The target is the ribonuclease P protein component from the Bacteroidota/Chlorobiota group.

Target sequence: MAALQEQALSGGGPRGTNRLPRAFRLRRQRLIRPLFDRSRTDVGTIAKGCVRLLYRIVPRCEVGVNVPVQVGFSAGRQARRAVVRNRIRRLLRETYRLHQHPLVALFRNRSDTLTLMILYRADPAAARECIRRDLPRALQRLTEQLKNTLLEG

Starting nanobody, numbered sequentially along the chain: QVQLQESGGGLVQAGGSLRLSCTASGRTDDIDTMGWFRQAPGKEREFVATVELKGGKTDYADSVKGRFTISRDNAKNTVYLQMNSLKPEDTAVYYCAASEFDIRDIEELYEYWGQGTQVTVSS

Modelled complex:
């Protein structure tokens, strides 16, 4: 199941889907609110330029679905107009989808899920260039940090 | 895309009531939560109330509990804010907001916002 779901998430060819299936979207308050609680020690943060990643590893039984990663996207607080916010979220989602595979592979055969929130934290005018530059680098750094942690543990 | 349209704002005397409406249009399938925020002149935007569209669970800022009631009509893709016992400090622009997340007061996670409707409460 997890391997088939991972393949479905990766899409096929140059025209893979731009939407994530609902099982892979981080949406529940019980999973999201801990990511924003600065007093917790089980939440990791990576900041790279215009993006910030908040993440926590959660047993799959507590997530309620059998998936390697649940991800959410936020345009941040600076953009106020709907069209701008939608464009930022789409840029985040598109870029994540194209660069997710090494990260998702780390959790494919585990009993836990990576819960991940991807936040844009910069001037909305810069979003296109900034997200395409910074998010892949943030995901790479997250993947390397988790790879080292999971292999040692 | 999701578009939100507020209505129902206006001028009212202290102690009075107003009912705000917000209708969502577009790709509304994935919206889990709708709610209201407000911004008074010179102040930061603040949370007022939310409702979860599927389960109906509500939450309110402490400053409006007991006076304001949020409700939904899923058939019309509309939420309402019934504001009773209005006070001058309730004067603000009220914004409708919607989220694909099952959240309450985390403003950063509301993806969709209306243009706002003015509520003015005179003494």
């Amino acid at each position: 199941m997890a391997a088939l779901q991972e393949q479905a998430l990766s899409g096929g060819g140059p025209r893979g889907t731009n939407r994530l299936p609902r099982a892979f979207r981080l949406r529940r308050q019980r999973l999201i609110r801990p990511l924003f609680d600065r007093s917790r020690t089980d939440v990791g943060t990576i900041a790279k330029g215009c993006v910030r990643l908040l993440y926590r590893i959660v047993p799959r039984c507590e997530v309620g679905v059998n998936v390697p990663v649940q991800v959410g996207f936020s345009a941040g607080r600076q953009a106020r107009r709907a069209v701008v916010r939608n464009r930022i979220r789409r840029l985040l989602r598109e870029t994540y989808r194209l660069h997710q595979h090494p990260l998702v592979a780390l959790f494919r055969n585990r009993s836990d899920t990576l819960t991940l929130m991807i936040l844009y934290r910069a001037d909305p005018a810069a979003a296109r260039e900034c997200i395409r530059r910074d998010l892949p680098r943030a995901l790479q750094r997250l993947t390397e940090q988790l790879k080292n942690t999971l292999l040692e543990g | 895309q999701v578009q939100l349209q507020e209505s129902g704002g206006g001028l009212v005397q202290a102690g009075g009531s107003l009912r705000l409406s917000c209708t969502a249009s577009g790709r509304t399938d994935d919206i889990d939560t709708m709610g209201w925020f407000r911004q008074a002149p010179g102040k930061e935007r603040e949370f007022v109330a939310t409702v979860e569209l599927k389960g109906g669970k509500t939450d309110y800022a402490d400053s409006v509990k007991g006076r304001f009631t949020i409700s939904r009509d899923n058939a019309k893709n509309t939420v309402y804010l019934q504001m009773n016992s209005l006070k001058p400090e309730d004067t603000a622009v009220y914004y409708c907001a919607a989220s694909e997340f099952d959240i309450r007061d985390i403003e950063e996670l509301y993806e969709y916002w209306g243009q706002g409707t003015q509520v003015t409460v005179s003494s």

All structures and outcomes here are computed predictions about the interface, not measurements.

## Mutant 1: I103→V

If the binder's CDR3 carries I103→V, does it lose grip on the target?

Yes, its predicted grip loosens. Valine still rests against target I32, but nearby binder F101 loses its packing with target L26 and M117. The smaller side chain may support this hydrophobic cluster less well. The starting design remains the running best.

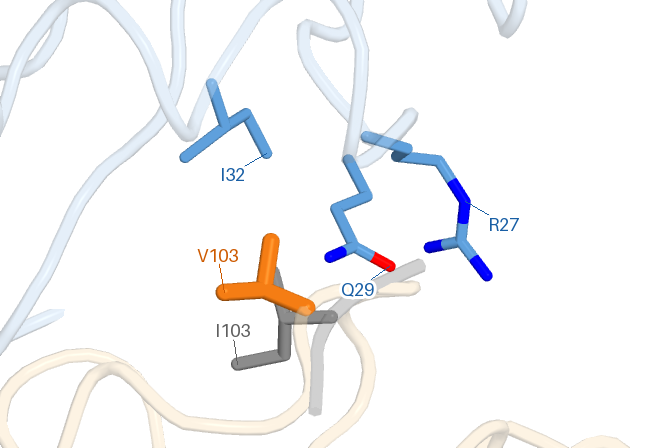
I103→V beside target R27, Q29 and I32, with the old side chain gray, the new one orange and target residues blue. Here and below, any dashes link polar atoms that lie close in one sampled model; some don't hold up in repeat predictions, and the text doesn't count them.

## Mutant 2: D102→Y and E108→N

Would a mutant with D102→Y and E108→N in CDR3 be preferred over the running best?

No, the running best is predicted to bind far better. Binder D102 pairs its backbone with target R27 and Q29, while E108 forms a salt bridge to target R121. The mutant cannot be placed reliably. Removing acids beside so many arginines is a plausible cause, though neither swap is tested alone.

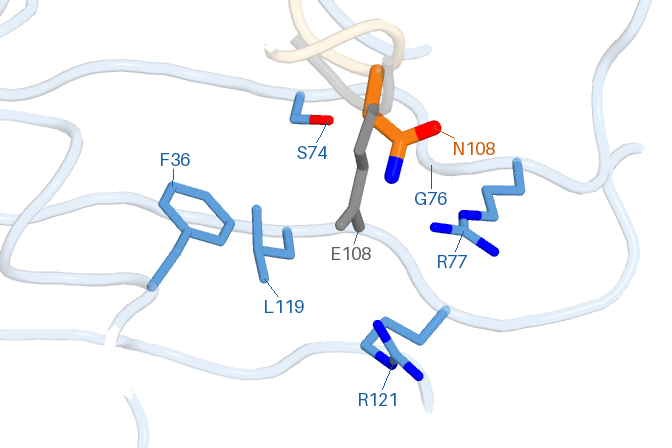
E108→N with target S74, G76, R77 and R121.

## Mutant 3: Y112→I

How does Y112→I, at the end of CDR3, affect the favourability of binding?

It goes down in the prediction. Tyrosine lies against target R89 and hydrogen-bonds to it. Isoleucine, with neither ring nor hydroxyl, finds no lasting contact, which probably explains the loss.

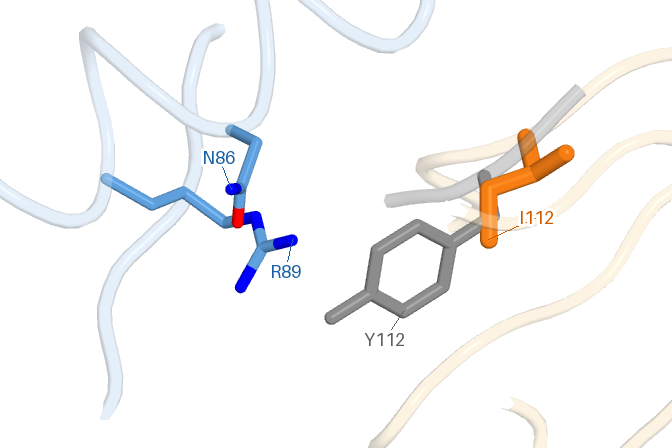
Y112→I with target N86 and R89.

## Mutant 4: D30→E and Y112→R

With D30→E in CDR1 and Y112→R in CDR3, does binding match, exceed or fall short of the running best?

Predicted binding falls far short. Binder D30 makes salt bridges with target R19, R22 and R25, and Y112 engages target R89; the mutant has no dependable pose for comparison. Arginine may be repelled by this basic surface, but its share of the loss is unknown.

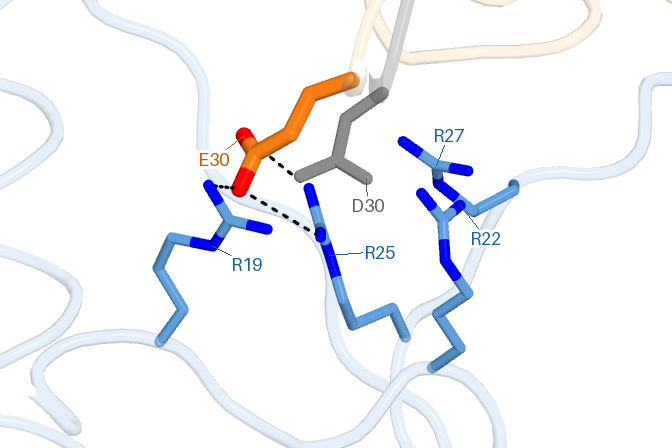
D30→E with target R19, R22 and R25.

## Mutant 5: D102→E

Suppose D102→E is introduced in CDR3. Is binding predicted to drop?

No, it is predicted to rise greatly, and this mutant becomes the running best. Like aspartate, glutamate makes backbone hydrogen bonds with target R27 and Q29 and leans on R28. The unchanged contacts do not explain the gain, although a longer acid might reach nearby arginines more easily.

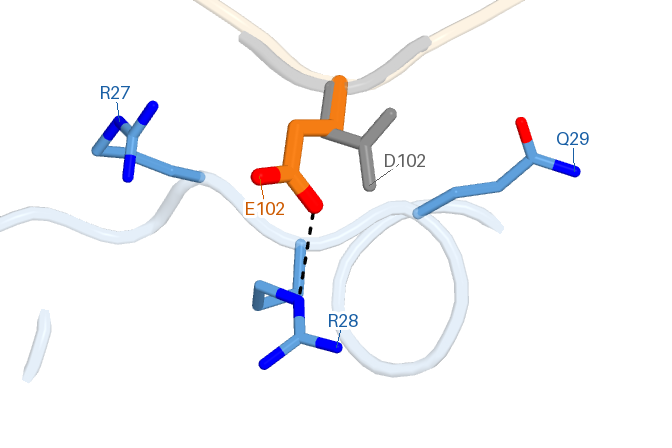
D102→E with target R27, R28 and Q29.

## Mutant 6: I106→A

Would I106→A in CDR3 loosen the binder's grip?

Yes, the modelled grip loosens sharply. Isoleucine sits against target F36, whereas the alanine mutant has no well-defined placement. A methyl group is probably too small to cover that aromatic ring.

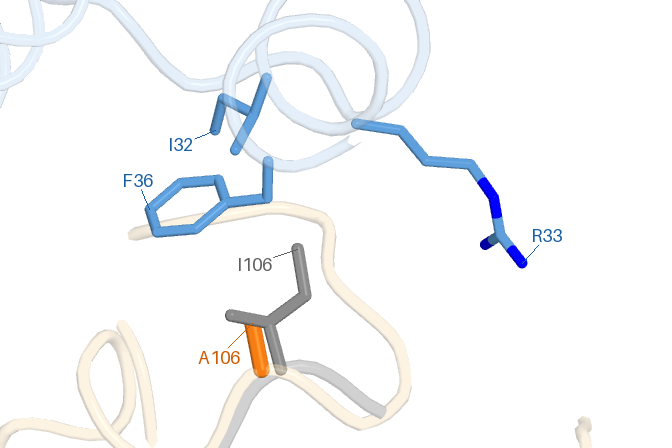
I106→A with target I32, R33 and F36.

## Mutant 7: L109→H

Is a mutant with L109→H in CDR3 preferable to the running best for engaging the target?

No, its expected binding is much weaker. Leucine nestles against target F36 and M117, and with histidine the arrangement of the complex becomes uncertain. A polar ring likely suits this greasy patch poorly.

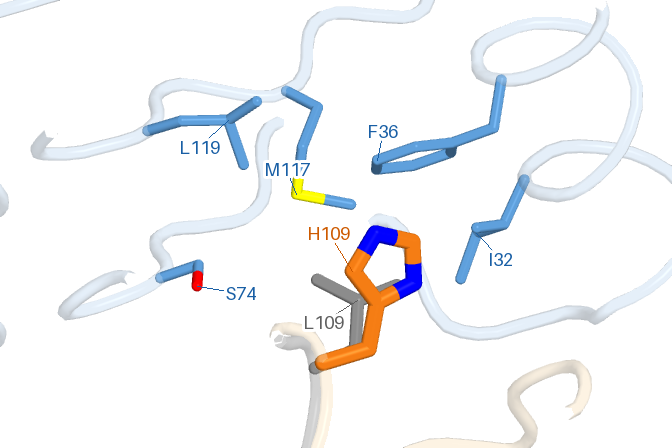
L109→H laid onto the earlier design's pose, with target F36, M117 and L119.

## Mutant 8: R27→F

What does R27→F in the binder's CDR1 do to the favourability of binding?

It is predicted to be essentially unaffected, so the swap is not kept. It removes a positive charge near target R19, but phenylalanine makes no stable contact. Binder K54 also comes close to the like-charged target R22, perhaps offsetting any relief.

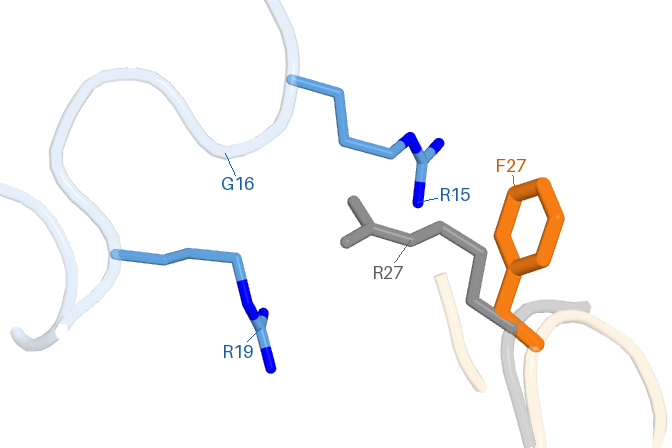
Binder R27→F with target R15, G16 and R19.

## Mutant 9: I106→P and L109→F

Does pairing I106→P with L109→F in CDR3 retain, exceed or fall short of the running best's binding?

It falls far short in the prediction. Both original residues touch target F36, and L109 also meets target M117. No trustworthy pose emerges for the mutant. Proline could distort the loop, phenylalanine could crowd the patch, or both.

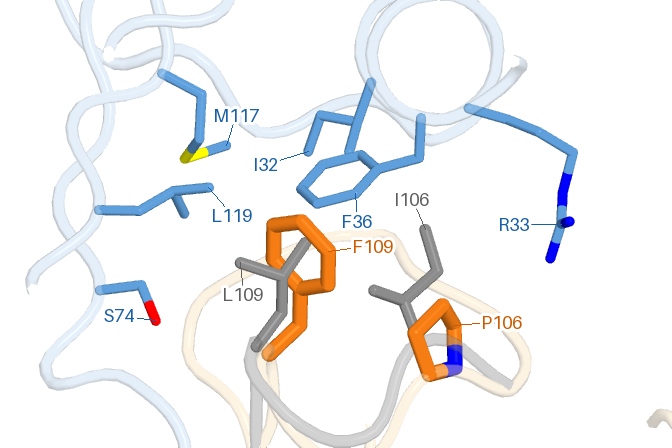
I106→P and L109→F laid onto the earlier design's pose, with target I32, F36 and M117.

## Mutant 10: E52→R and E111→D

Assume E52→R in CDR2 and E111→D in CDR3 are introduced. Is binding predicted to drop?

No, it is predicted to rise, and both swaps join E102 in the running best. Binder E52 only grazes target Q29, whereas R52 packs against it and hydrogen-bonds to it. Binder D111 keeps glutamate's salt bridge to target R89 and trades a backbone hydrogen bond to R85 for a salt bridge.

Binder E108 and L109 also gain contact with target S74, while D105 loses its salt bridge to target R33. Either swap could account for the net gain.

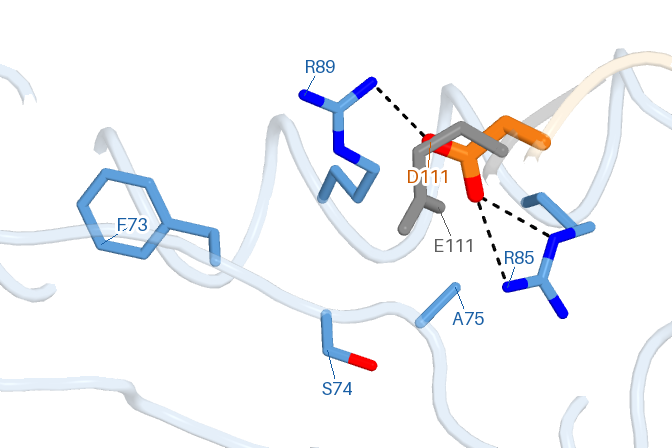
E111→D with target S74, R85 and R89.

## Mutant 11: L109→P and Y112→H

If CDR3 takes L109→P and Y112→H, does the binder lose grip?

Yes, its computed grip is far weaker. In the running best, L109 touches target F36, S74 and M117, and Y112 now lies against target A82 and N86. The mutant's position is unresolved. Proline may cost both packing and loop shape, but histidine could contribute too.

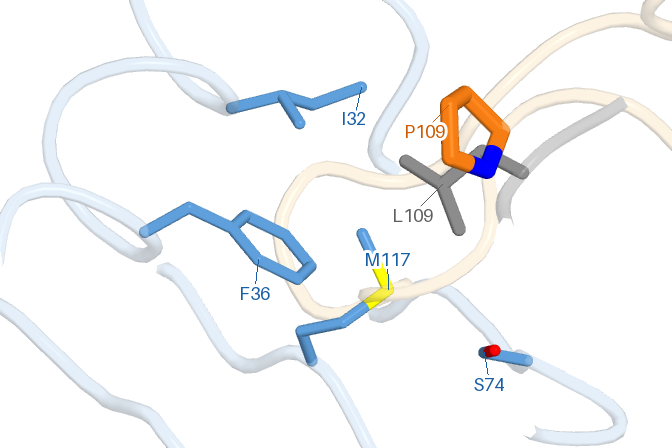
L109→P laid onto the earlier design's pose, with target F36, S74 and M117.

## Mutant 12: I106→W and Y112→D

Would I106→W with Y112→D, both in CDR3, be preferred over the running best?

No, the running best is expected to bind far better. Tryptophan spreads beyond target F36 to Q29, I32 and R33. Aspartate keeps the hydrogen bond to target N86 but loses tyrosine's packing.

Meanwhile, binder I103 leaves target I32, and hydrogen bonds from binder R52 to target Q29 and binder E108 to target S74 disappear. The bulky ring may displace its neighbours, though the swaps' effects cannot be separated.

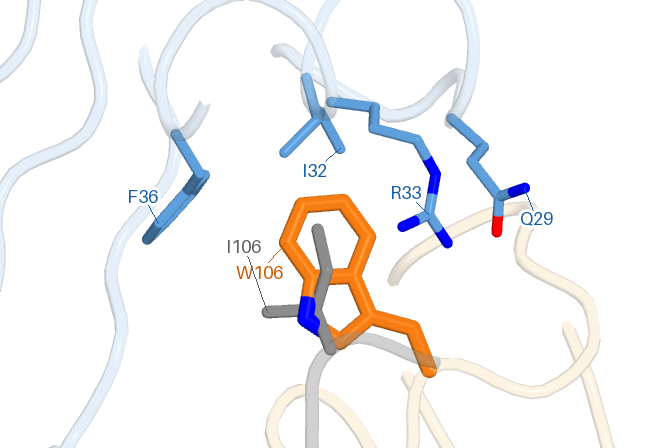
I106→W with target Q29, I32, R33 and F36.

## Mutant 13: E108→D

How is the favourability of binding affected by E108→D in CDR3?

It is predicted to go down. Glutamate's side chain reaches target S74 and R121. Aspartate pairs with target R77 instead and holds S74 through a backbone hydrogen bond; binder R52 also loses its hydrogen bond to target Q29. Since charge is unchanged, reach appears to matter.

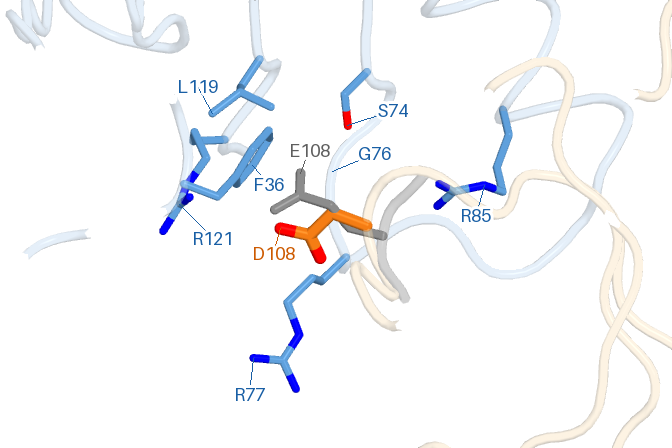
E108→D with target S74, R77 and R121.

## Mutant 14: D32→S and D111→Y

With D32→S in CDR1 and D111→Y in CDR3, does binding equal, exceed or fall short of the running best?

Modelled binding falls short by a wide margin. Serine replaces the salt bridge to target R27 with a hydrogen bond. Tyrosine gains packing on target F73 and S74 but gives up the salt bridges to R85 and R89. The new contacts apparently cannot repay the combined loss of charge.

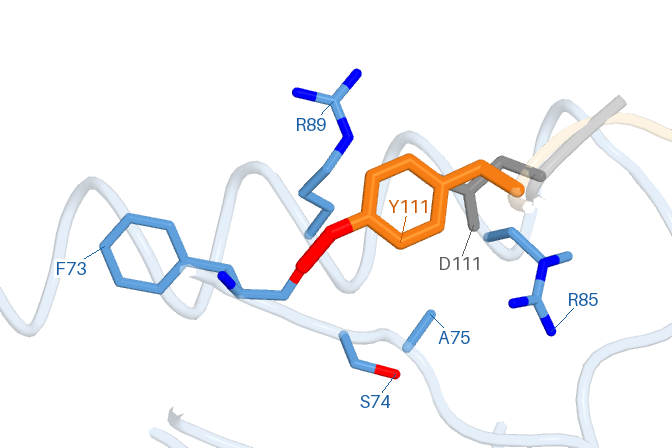
D111→Y with target F73, S74, R85 and R89.

## Mutant 15: L109→W

If L109→W is introduced in CDR3, is binding predicted to drop?

Yes, it is predicted to drop steeply. Leucine fits among target F36, S74 and M117, while the tryptophan mutant yields no reliable complex. Hydrophobicity alone seems insufficient here; size and shape probably count too.

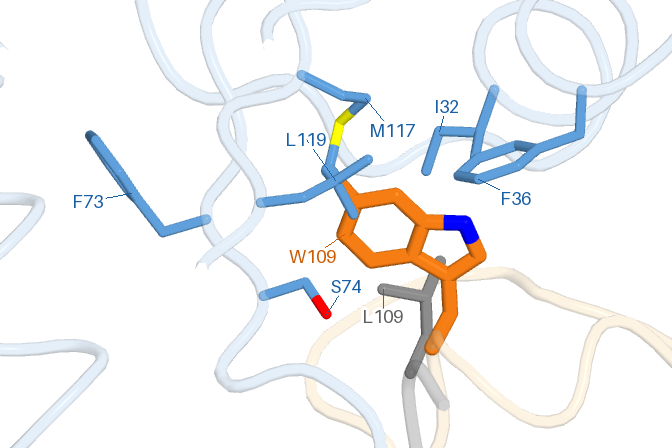
L109→W with target F36, S74 and M117.

## Mutant 16: R27→L and D32→E

Would the binder lose grip with R27→L and D32→E in CDR1?

No, its predicted grip tightens, and both swaps enter the running best. Binder position 27 has no persistent contact just before or after the swap. Binder E32 keeps the salt bridge to target R27 and adds packing against it. Its extra methylene may help, but that swap is not isolated.

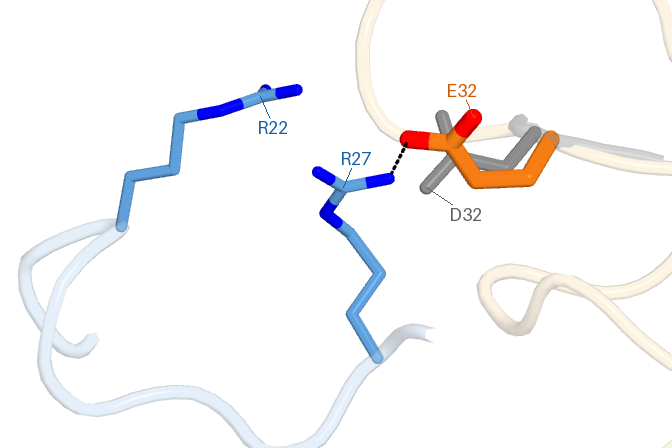
Binder D32→E with target R22 and R27.

## Mutant 17: E108→S

Would E108→S in CDR3 be preferred over the running best?

No, the running best is predicted to bind better. Serine preserves the backbone hydrogen bonds to target S74 and R85 but loses the salt bridges to R77 and R121 and the side-chain bond to S74. Together with E108→D, this suggests that both charge and length matter.

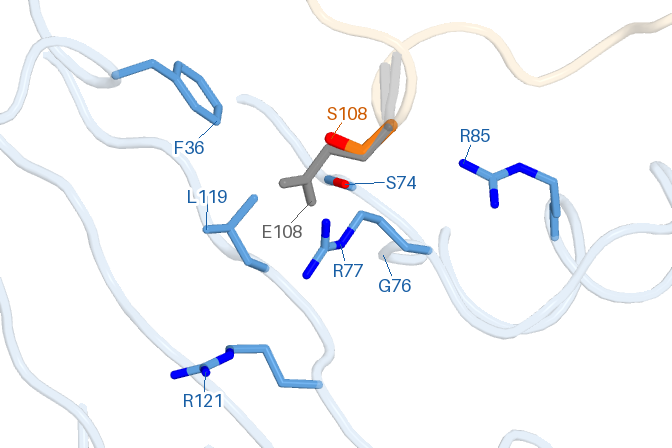
E108→S with target S74, R77, R85 and R121.

## The overall best design

Mutant 16 is the overall best, carrying R27→L, D32→E, E52→R, D102→E and E111→D. It is predicted to bind far better than the starting nanobody, with a confidently modelled interface.

Final sequence: QVQLQESGGGLVQAGGSLRLSCTASGLTDDIETMGWFRQAPGKEREFVATVRLKGGKTDYADSVKGRFTISRDNAKNTVYLQMNSLKPEDTAVYYCAASEFEIRDIEELYDYWGQGTQVTVSS

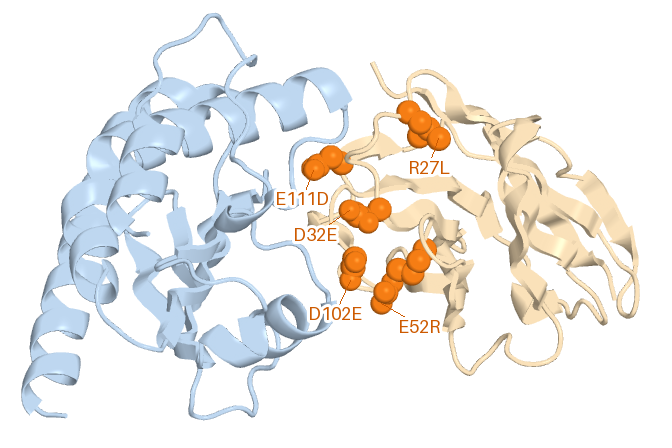
The final complex, with the target pale blue, the binder pale orange and side chains that differ from the start as orange spheres.

## What this target wants

The predictions favor a binder that meets the target's arginines with acids and covers its hydrophobic patch with CDR3. Binder F101, I103, I106 and L109 cover the patch around target I32, F36 and M117. Isoleucine at 103 and 106 and leucine at 109 fare better than every alternative tried.

Among the binder's acids, glutamate is favored over aspartate at 102 and 108. D30, E32, E100 and D111 supply further salt bridges, R52 hydrogen-bonds to target Q29, and Y112 offers a ring and a hydrogen bond at target N86. Support for E32, R52 and D111 comes only from paired swaps.

The predictions argue against shrinking the hydrophobic side chains, putting large or polar rings at 109, shortening E108 or replacing Y112 with isoleucine. Paired swaps also counsel caution over proline at 106 or 109, tryptophan at 106 and neutralizing acids that face arginines.